# Side-chain replacements in a minibinder against a Prevotellaceae DUF4843 protein

The target is a DUF4843 domain-containing protein from Prevotellaceae, possibly a single domain of it: MKRLYSKISFVAITLISLISLSSCHNMPVGYLKAENAGYEPDTLVVYQEVDEYAPQVTDNSPWTSYAIQGVAGTVPITYEFYDVEATEGGDAAAFRQAIQEGTIRLQGSLIQVFYAASKNLPVGRYSISLKVQNEDHSALLPHIFTVIIKKNEFGDWDNGSYGDEDIDYTSLRTK

The starting design is a helical minibinder of 76 residues: DKKFLYLLKKLMDIAQYLEMLEYSKSKNKEKIFKIAKEIAIKTIEEMKEIIDKVKDKKYKKRAIFYIKKIERIINQ

Modelled complex:
């Protein structure tokens, strides 16, 4: 009789302890500070069309942001795309599809746009929001970075603007 | 010529960075732009010293293009 109550009490205490350990295990540890997060520069300019000598073609080198500033906390700290809004003719759904395909990606906090993405995306302005996180904390970084997609480098100002008829900068693409 | 290709790559990187700054909203933009402008001017001067010796017309045109793009941005 008392031995039965003692065994039941021991099992109950053990179960309560396990529940308590599980609850303590789920409490957040460490920290994440991101209220002053930002990129410098906070805008990347990329092109639908580049010449055959551009490193985006010859080396498959992406247009790349610099690393984010103003994030501190318990490592490892990871970043993911949270949202994309498009203006000035852009297509946010197409931009998200490029993210899903891996032609726009993050390497740590480096935002990378490959030529396979930029050549197929509409000209426009793309505002990117990120989620930053570590094991026990996360924060949203709304409208933290902008990608501007332009048609080409040589368009509006290169062919007539230099006053040099012998230098046709668009001809760099015909070779 | 290794010096020409080095300067060409540097001009391309400078042009890209200056264009990023031009559209950037960062509050340190003006100070950083002044520093980048000084580096750009020096790099353009170095390239102008050797560009006439470059025989490959395609590379020469590319160097001139980036010089003019940089000058347009820094002289706005």
């Amino acid at each position: 009789m008392k031995r039965l109550y003692s065994k039941i009490s021991f099992v109950a205490i053990t179960l309560i302890s396990l529940i308590s350990l599980s609850s303590c295990h789920n409490m957040p540890v460490g920290y994440l500070k991101a209220e002053n997060a930002g990129y410098e520069p906070d805008t990347l300019v990329v092109y639908q069309e580049v010449d055959e000598y551009a490193p985006q073609v010859t080396d498959n080198s992406p247009w790349t942001s610099y690393a984010i500033q103003g994030v501190a906390g318990t490592v490892p700290i990871t970043y993911e795309f949270y949202d994309v809004e498009a203006t000035e003719g852009g297509d946010a759904a197409a931009f998200r599809q490029a993210i899903q395909e891996g032609t726009i990606r993050l390497q740590g906090s480096l935002i990378q746009v490959f030529y396979a993405a930029s050549k197929n995306l509409p000209v426009g302005r793309y505002s990117i929001s990120l989620k930053v996180q570590n094991e026990d904390h996360s924060a949203l970084l709304p409208h933290i970075f902008t990608v501007i997609i332009k048609k080409n480098e040589f368009g509006d100002w290169d062919n007539g603007s230099y006053g040099d008829e012998d230098i046709d900068y668009t001809s760099l693409r015909t070779k | 010529d290794k010096k020409f290709l080095y300067l060409l790559k540097k001009l391309m990187d400078i042009a890209q960075y200056l264009e990023m700054l031009e559209y950037s909203k960062s509050k340190n933009k003006e100070k950083i732009f002044k520093i980048a402008k000084e580096i750009a001017i020096k790099t353009i001067e170095e390239m102008k010293e050797i560009i006439d010796k470059v025989k490959d017309k395609k590379y020469k045109k590319r160097a001139i293009f980036y010089i003019k793009k940089i000058e347009r941005i820094i002289n706005q």

The binder's first helix and the following loop lie along the target's Glu40 to Tyr47, near Ile148 and Lys150. Its third helix faces the target's Tyr53 and the stretch from Glu153 to Leu172. Every gain, loss or lack of effect described here is a computational estimate, as is every structure.

Each candidate is compared with the incumbent, the best design so far. Replaced residues always belong to the binder, and their contact partners to the target.

## The third helix and the loop

The first candidate changes phenylalanine 65 to leucine and lysine 68 to isoleucine. Phe65 rests against Glu153 and Phe154, and Lys68 against Tyr162. It is predicted to bind more tightly and becomes the incumbent. The pose shifts, with Leu65 on Phe154 and Ile68 on Trp157. Aliphatic side chains may fit these aromatic rings well, although neither replacement can be credited alone.

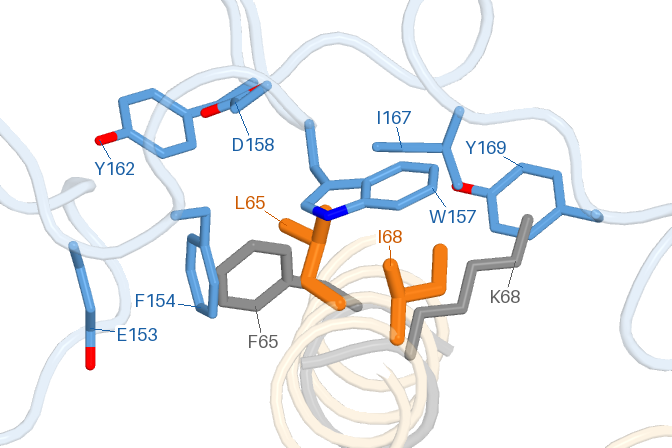
Phenylalanine 65 to leucine and lysine 68 to isoleucine near Phe154, Trp157 and Tyr162, with old side chains gray, new ones orange and target residues blue. Only one of the repeated predictions is pictured each time, with dashes for its possible hydrogen bonds; the text counts only contacts that most of the models share.

Next come serine 26 to alanine and leucine 65 to isoleucine. Ser26 hydrogen-bonds to Glu40, while Leu65 touches Phe154. Predicted binding is unchanged, and the incumbent stays. Ala26 has no steady partner, but Ile65 meets both Phe154 and Tyr162, so a loss and a gain may cancel.

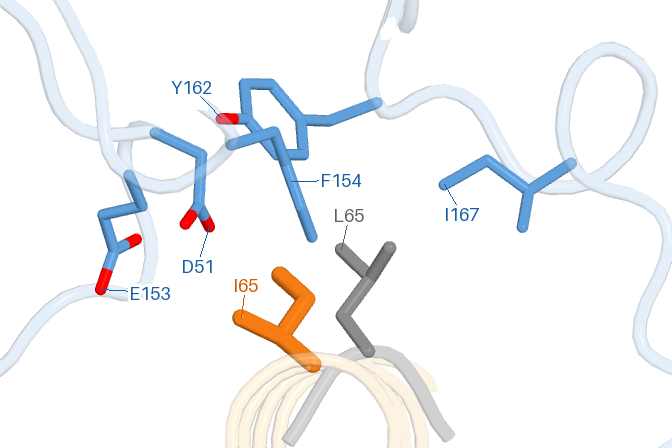
Leucine 65 to isoleucine beside the target's Phe154 and Tyr162.

Serine 26 to arginine, again at the Glu40 contact, is paired with glutamate 71 to aspartate, where the original side chain only grazes Lys175. This candidate comes out far behind in the prediction. It has no reliable bound arrangement, so contacts cannot explain the result. Arginine might be too bulky for the loop, but that is conjecture.

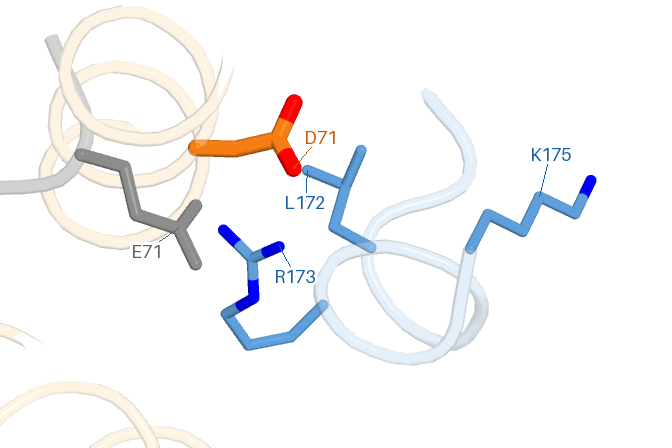
Glutamate 71 to aspartate near the target's Leu172, Arg173 and Lys175.

## Contacts around Tyr47, Glu153 and Arg173

Two replacements fall in the first helix: methionine 12 to proline and glutamate 19 to leucine. Met12 lies on Pro55; Glu19 touches Val45, hydrogen-bonds to Tyr47 and forms a salt bridge with Lys150. Predicted binding is reduced. Pro12 leaves Pro55, and Leu19 retains only Val45. Both the lost polar bonds and proline's tendency to disrupt helices are plausible causes.

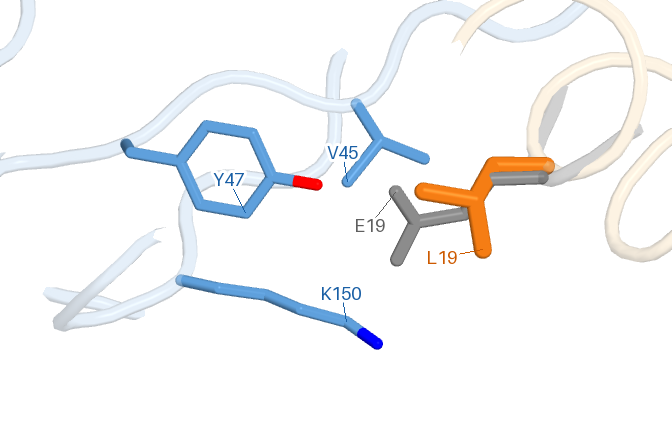
Glutamate 19 to leucine with the target's Val45, Tyr47 and Lys150.

Another candidate combines lysine 48 to glutamate with arginine 72 to lysine. Lys48 brushes Leu172 and Lys175, and Arg72 lies against Trp157. The prediction puts it level with the incumbent, which is retained. Glu48 forms a salt bridge with Arg173 and Lys72 keeps Trp157. A charge pair at the rim, presumably exposed to water, may be worth little.

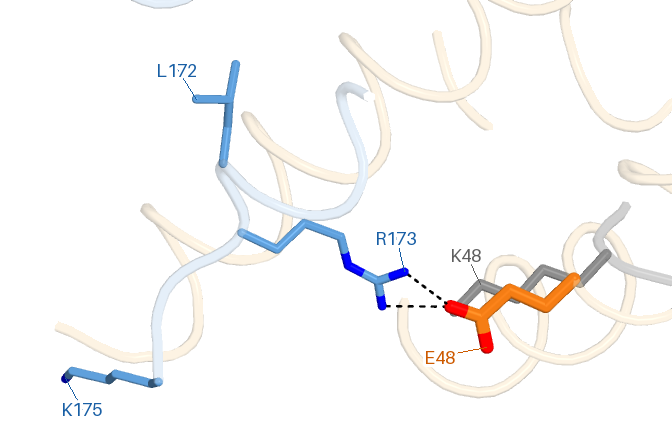
Lysine 48 to glutamate near the target's Leu172, Arg173 and Lys175.

Methionine 12 to leucine, at the Pro55 contact, accompanies lysine 69 to arginine. Lys69 hydrogen-bonds to Tyr47 and the Glu153 backbone while touching Phe154. The result is predicted to bind more weakly. Leu12 still meets Pro55. Arg69 keeps Phe154 and gains Trp157 and a salt bridge with Glu153, but loses lysine's hydrogen bonds. This suggests that the position of the charge matters, though the replacements are not separated.

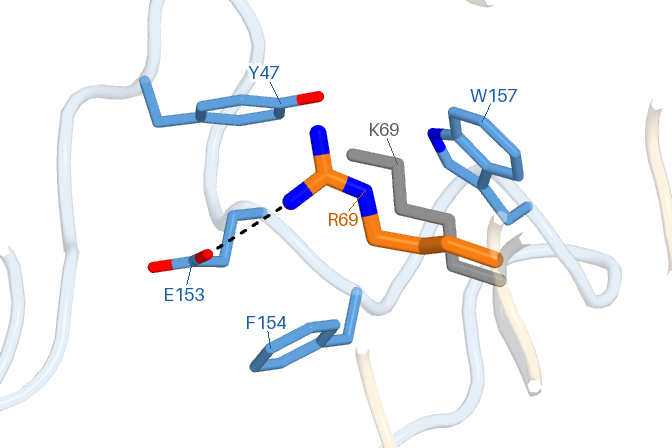
Lysine 69 to arginine among the target's Tyr47, Glu153, Phe154 and Trp157.

Tyrosine 17 to leucine is tried with tyrosine 66 to phenylalanine. The binder's Tyr17 touches Pro41 and the target's own Tyr66; the binder's Tyr66 lies against Glu153 and Phe154 and hydrogen-bonds to Glu153. Predicted binding is improved, and both replacements join the incumbent. Leu17 and Phe66 preserve the packing without hydroxyl groups, and the binder's Ser24 and Ser26 gain backbone hydrogen bonds with Thr43 and Asp42, respectively. Cheaper burial of nonpolar side chains or a better-seated loop could account for the gain.

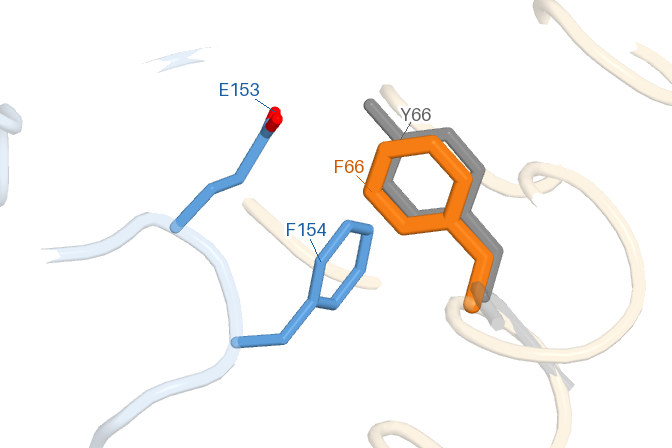
Tyrosine 66 to phenylalanine against the target's Glu153 and Phe154.

## The first helix and the target's strands

Tyrosine 23 to glutamate comes with lysine 48 to glutamate. Tyr23 covers Thr43, Val45, Ile148 and Lys150, hydrogen-bonding to Lys150 and, through its backbone, to Thr43; Lys48 is barely in contact. The candidate comes out even in the prediction and is not adopted. Glu23 keeps much of the packing and pairs with Arg125 and Lys150, while Glu48 again finds Arg173. Complementary charge may compensate for the missing ring.

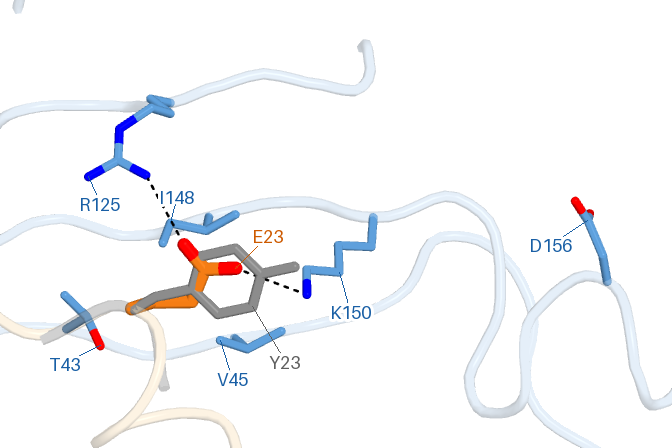
Tyrosine 23 to glutamate with the target's Thr43, Val45, Arg125, Ile148 and Lys150.

The next pair is methionine 12 to tyrosine and glutamine 16 to glutamate. Met12 touches Pro55, and Gln16 just reaches Trp63. Predicted binding holds steady, so the incumbent stands. Tyr12 keeps Pro55 and hydrogen-bonds to Gln56, while Glu16 remains marginal. This edge seems to accept a larger side chain without rewarding it.

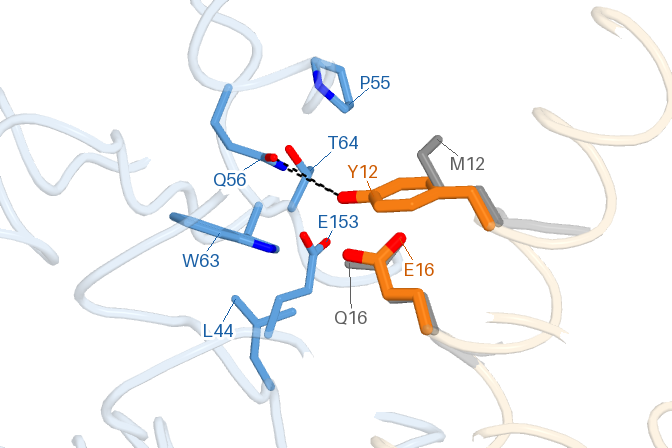
Methionine 12 to tyrosine and glutamine 16 to glutamate near the target's Pro55, Gln56, Leu44 and Trp63.

Glutamine 16 to asparagine is combined with methionine 20 to serine. Unlike the marginal Gln16, Met20 spreads over Pro41, Thr43, Leu44 and the target's Tyr66. The prediction shows no appreciable change, and neither is kept. Both new residues hydrogen-bond to the Val45 backbone, and Asn16 also bonds to Tyr47. Satisfying the strand's polar groups may offset the lost hydrophobic packing.

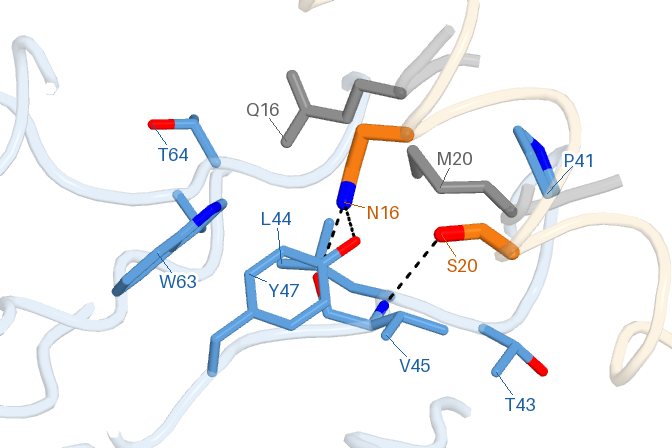
Methionine 20 to serine and glutamine 16 to asparagine along the target's Pro41, Thr43, Leu44, Val45 and Tyr47.

## The surface from Phe154 to Leu172

One candidate takes isoleucine 51 to glutamate and leucine 65 to lysine. Ile51 has no steady partner, whereas Leu65 now touches Phe154, Tyr162 and Ile167. Predicted binding is unchanged, leaving the incumbent in place. Glu51 makes no lasting contact either. Lys65 lies along Phe154 and Trp157 and forms salt bridges with Asp158 and Asp164, apparently exchanging some hydrophobic contact for charge pairing.

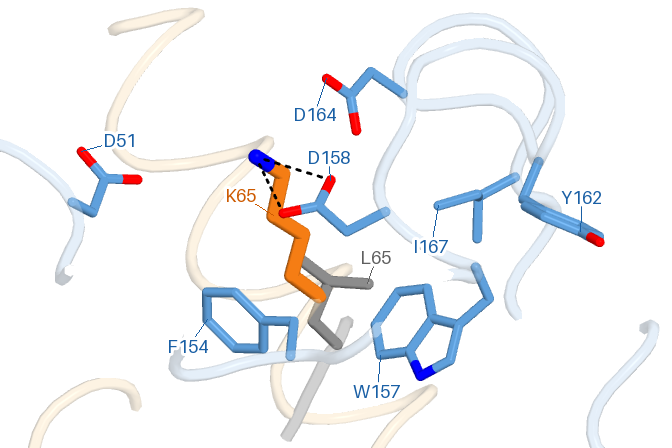
Leucine 65 to lysine among the target's Phe154, Trp157, Asp158 and Asp164.

Leucine 21 to glutamate is paired with phenylalanine 66 to leucine. Leu21 rests on Pro41, and Phe66 on Glu153 and Phe154. This candidate ties with the incumbent in the prediction and is set aside. Glu21 keeps Pro41 despite approaching the like-charged Glu40, and Leu66 keeps Phe154. An aromatic ring at position 66 therefore appears dispensable.

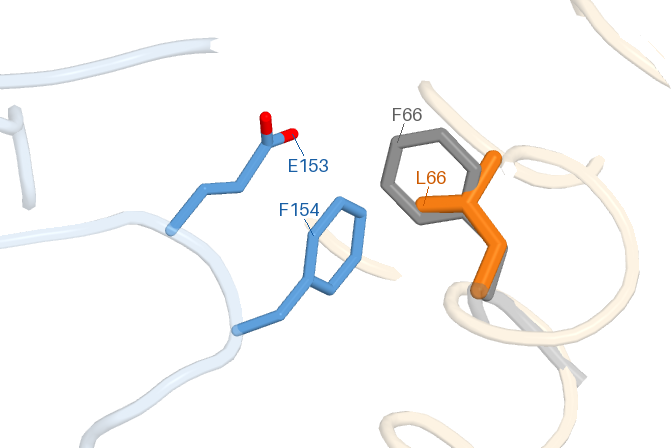
Phenylalanine 66 to leucine beside the target's Glu153 and Phe154.

Isoleucine 51 to tyrosine and lysine 61 to methionine follow. Of the original residues, only Lys61 has a steady contact, with Ile167. Predicted binding is about the same, and the incumbent remains. Tyr51 finds no partner and Met61 meets Tyr169, probably trading one modest contact for another.

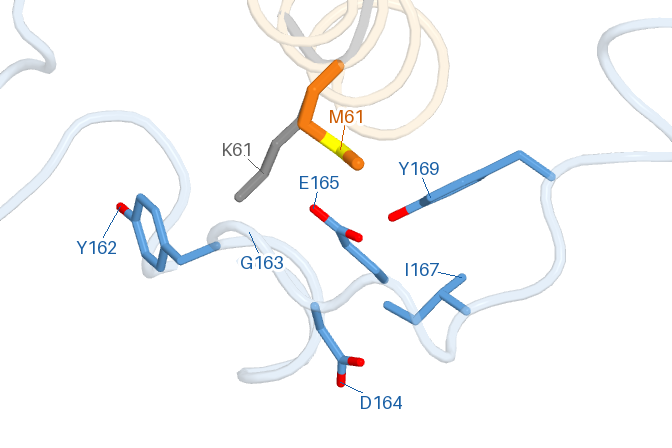
Lysine 61 to methionine near the target's Ile167 and Tyr169.

Lysine 58 to isoleucine comes with isoleucine 64 to alanine. Lys58 pairs with Glu52 and touches Tyr53; Ile64 meets Tyr169 and Leu172. The candidate comes out neither ahead nor behind in the prediction and is not retained. Ile58 keeps Tyr53, and Ala64 still reaches both partners. Neither the salt bridge nor the extra bulk seems essential.

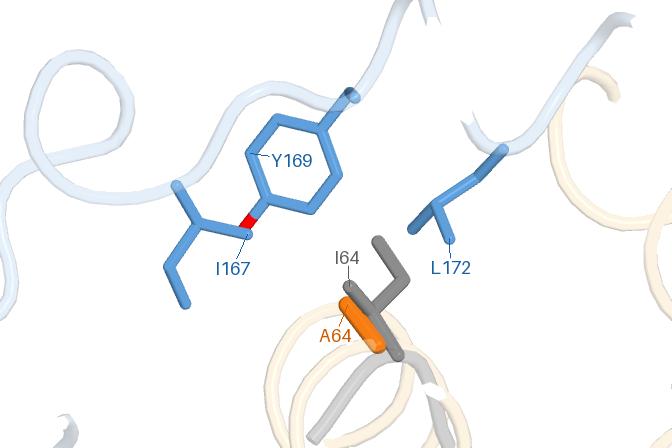
Isoleucine 64 to alanine beside the target's Tyr169 and Leu172.

## Contacts around Glu40, Asp51 and Arg173

Serine 26 to alanine returns, now with tyrosine 59 to lysine. In this incumbent Ser26 lies against Glu40 and Asp42 and hydrogen-bonds to both, the latter through its backbone; Tyr59 rests on Tyr53. Predicted binding is reduced. Ala26 merely touches Glu40, neighbouring loop residues lose backbone hydrogen bonds, and Lys59 still meets Tyr53. Since alanine was tolerated earlier, serine may matter more once the loop is closely engaged, or the cost may lie in losing the Tyr59 ring.

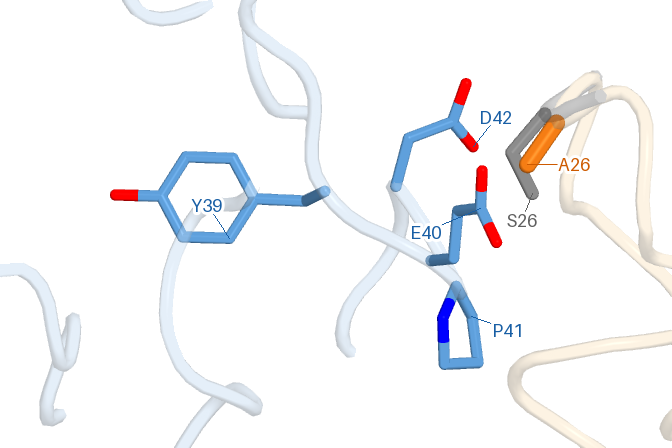
Serine 26 to alanine beside the target's Glu40, Pro41 and Asp42.

Tyrosine 23 to histidine is combined with arginine 62 to aspartate. Tyr23 spans Thr43, Val45, Ile148 and Lys150, while Arg62 touches Tyr53 and Ala54 and forms salt bridges with Asp51 and Glu153. This candidate is predicted to bind much more weakly. The pose shifts, His23 loses Lys150, and Asp62 sits near the like-charged Asp51 with the salt bridges gone. Charge reversal in this acidic patch is the likelier cause, though histidine may contribute.

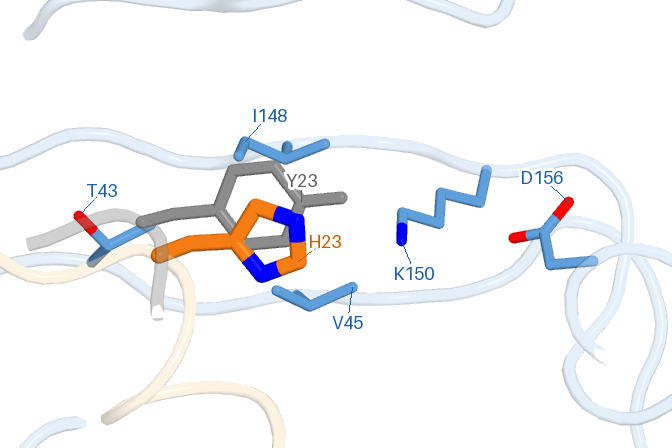
Tyrosine 23 to histidine with the target's Thr43, Val45, Ile148 and Lys150.

In the second helix, lysine 48 to proline accompanies glutamate 49 to leucine. Lys48 skims Leu172 and Arg173, and Glu49 has no steady partner. Predicted binding is unchanged, and the incumbent stays. Pro48 only grazes Arg173 and Leu49 makes no lasting contact, consistent with both positions being peripheral.

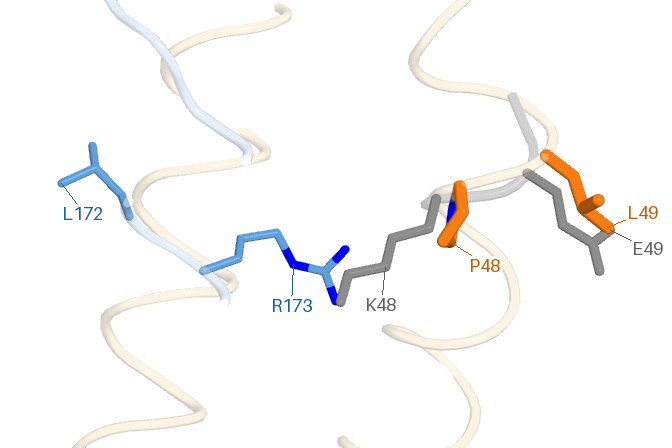
Lysine 48 to proline and glutamate 49 to leucine near the target's Leu172 and Arg173.

## What the target favors

The best design carries tyrosine 17 to leucine, phenylalanine 65 to leucine, tyrosine 66 to phenylalanine and lysine 68 to isoleucine. It is predicted to bind much more tightly than the starting design, with a confidently modelled interface: DKKFLYLLKKLMDIAQLLEMLEYSKSKNKEKIFKIAKEIAIKTIEEMKEIIDKVKDKKYKKRAILFIIKIERIINQ

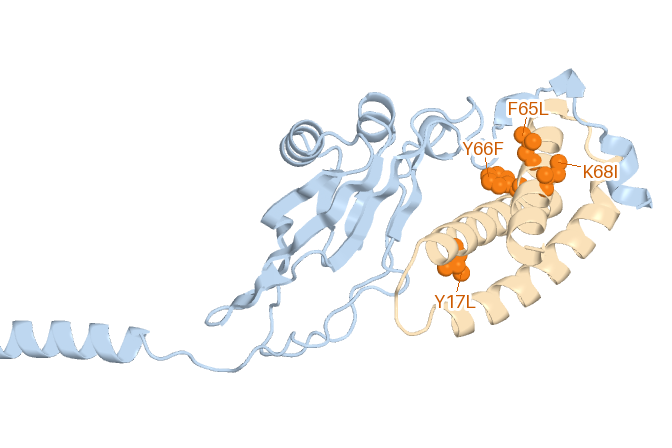
The final complex, with the target pale blue, the binder pale orange and side chains that differ from the start as orange spheres.

Because replacements came in pairs, preferences at single positions remain inferences. The predictions favor nonpolar side chains at binder position 17, against the target's Pro41 and Tyr66, and at 65, 66 and 68, around its Phe154 and Trp157. They also favor keeping the binder's polar anchors: Glu19 at Tyr47 and Lys150, Ser26 at Glu40 and Asp42, Arg62 between Asp51 and Glu153, and Lys69 at Tyr47 and the Glu153 backbone.

The binder's Met20 and Tyr23 cover the target's strands. These positions and position 65 accept polar alternatives that form compensating bonds, without predicted gain, and new rim contacts likewise add little. The predictions argue most strongly against candidates with an acidic residue at 62 or arginine at 26, and also against those with proline at 12, leucine at 19, lysine at 59 or arginine at 69.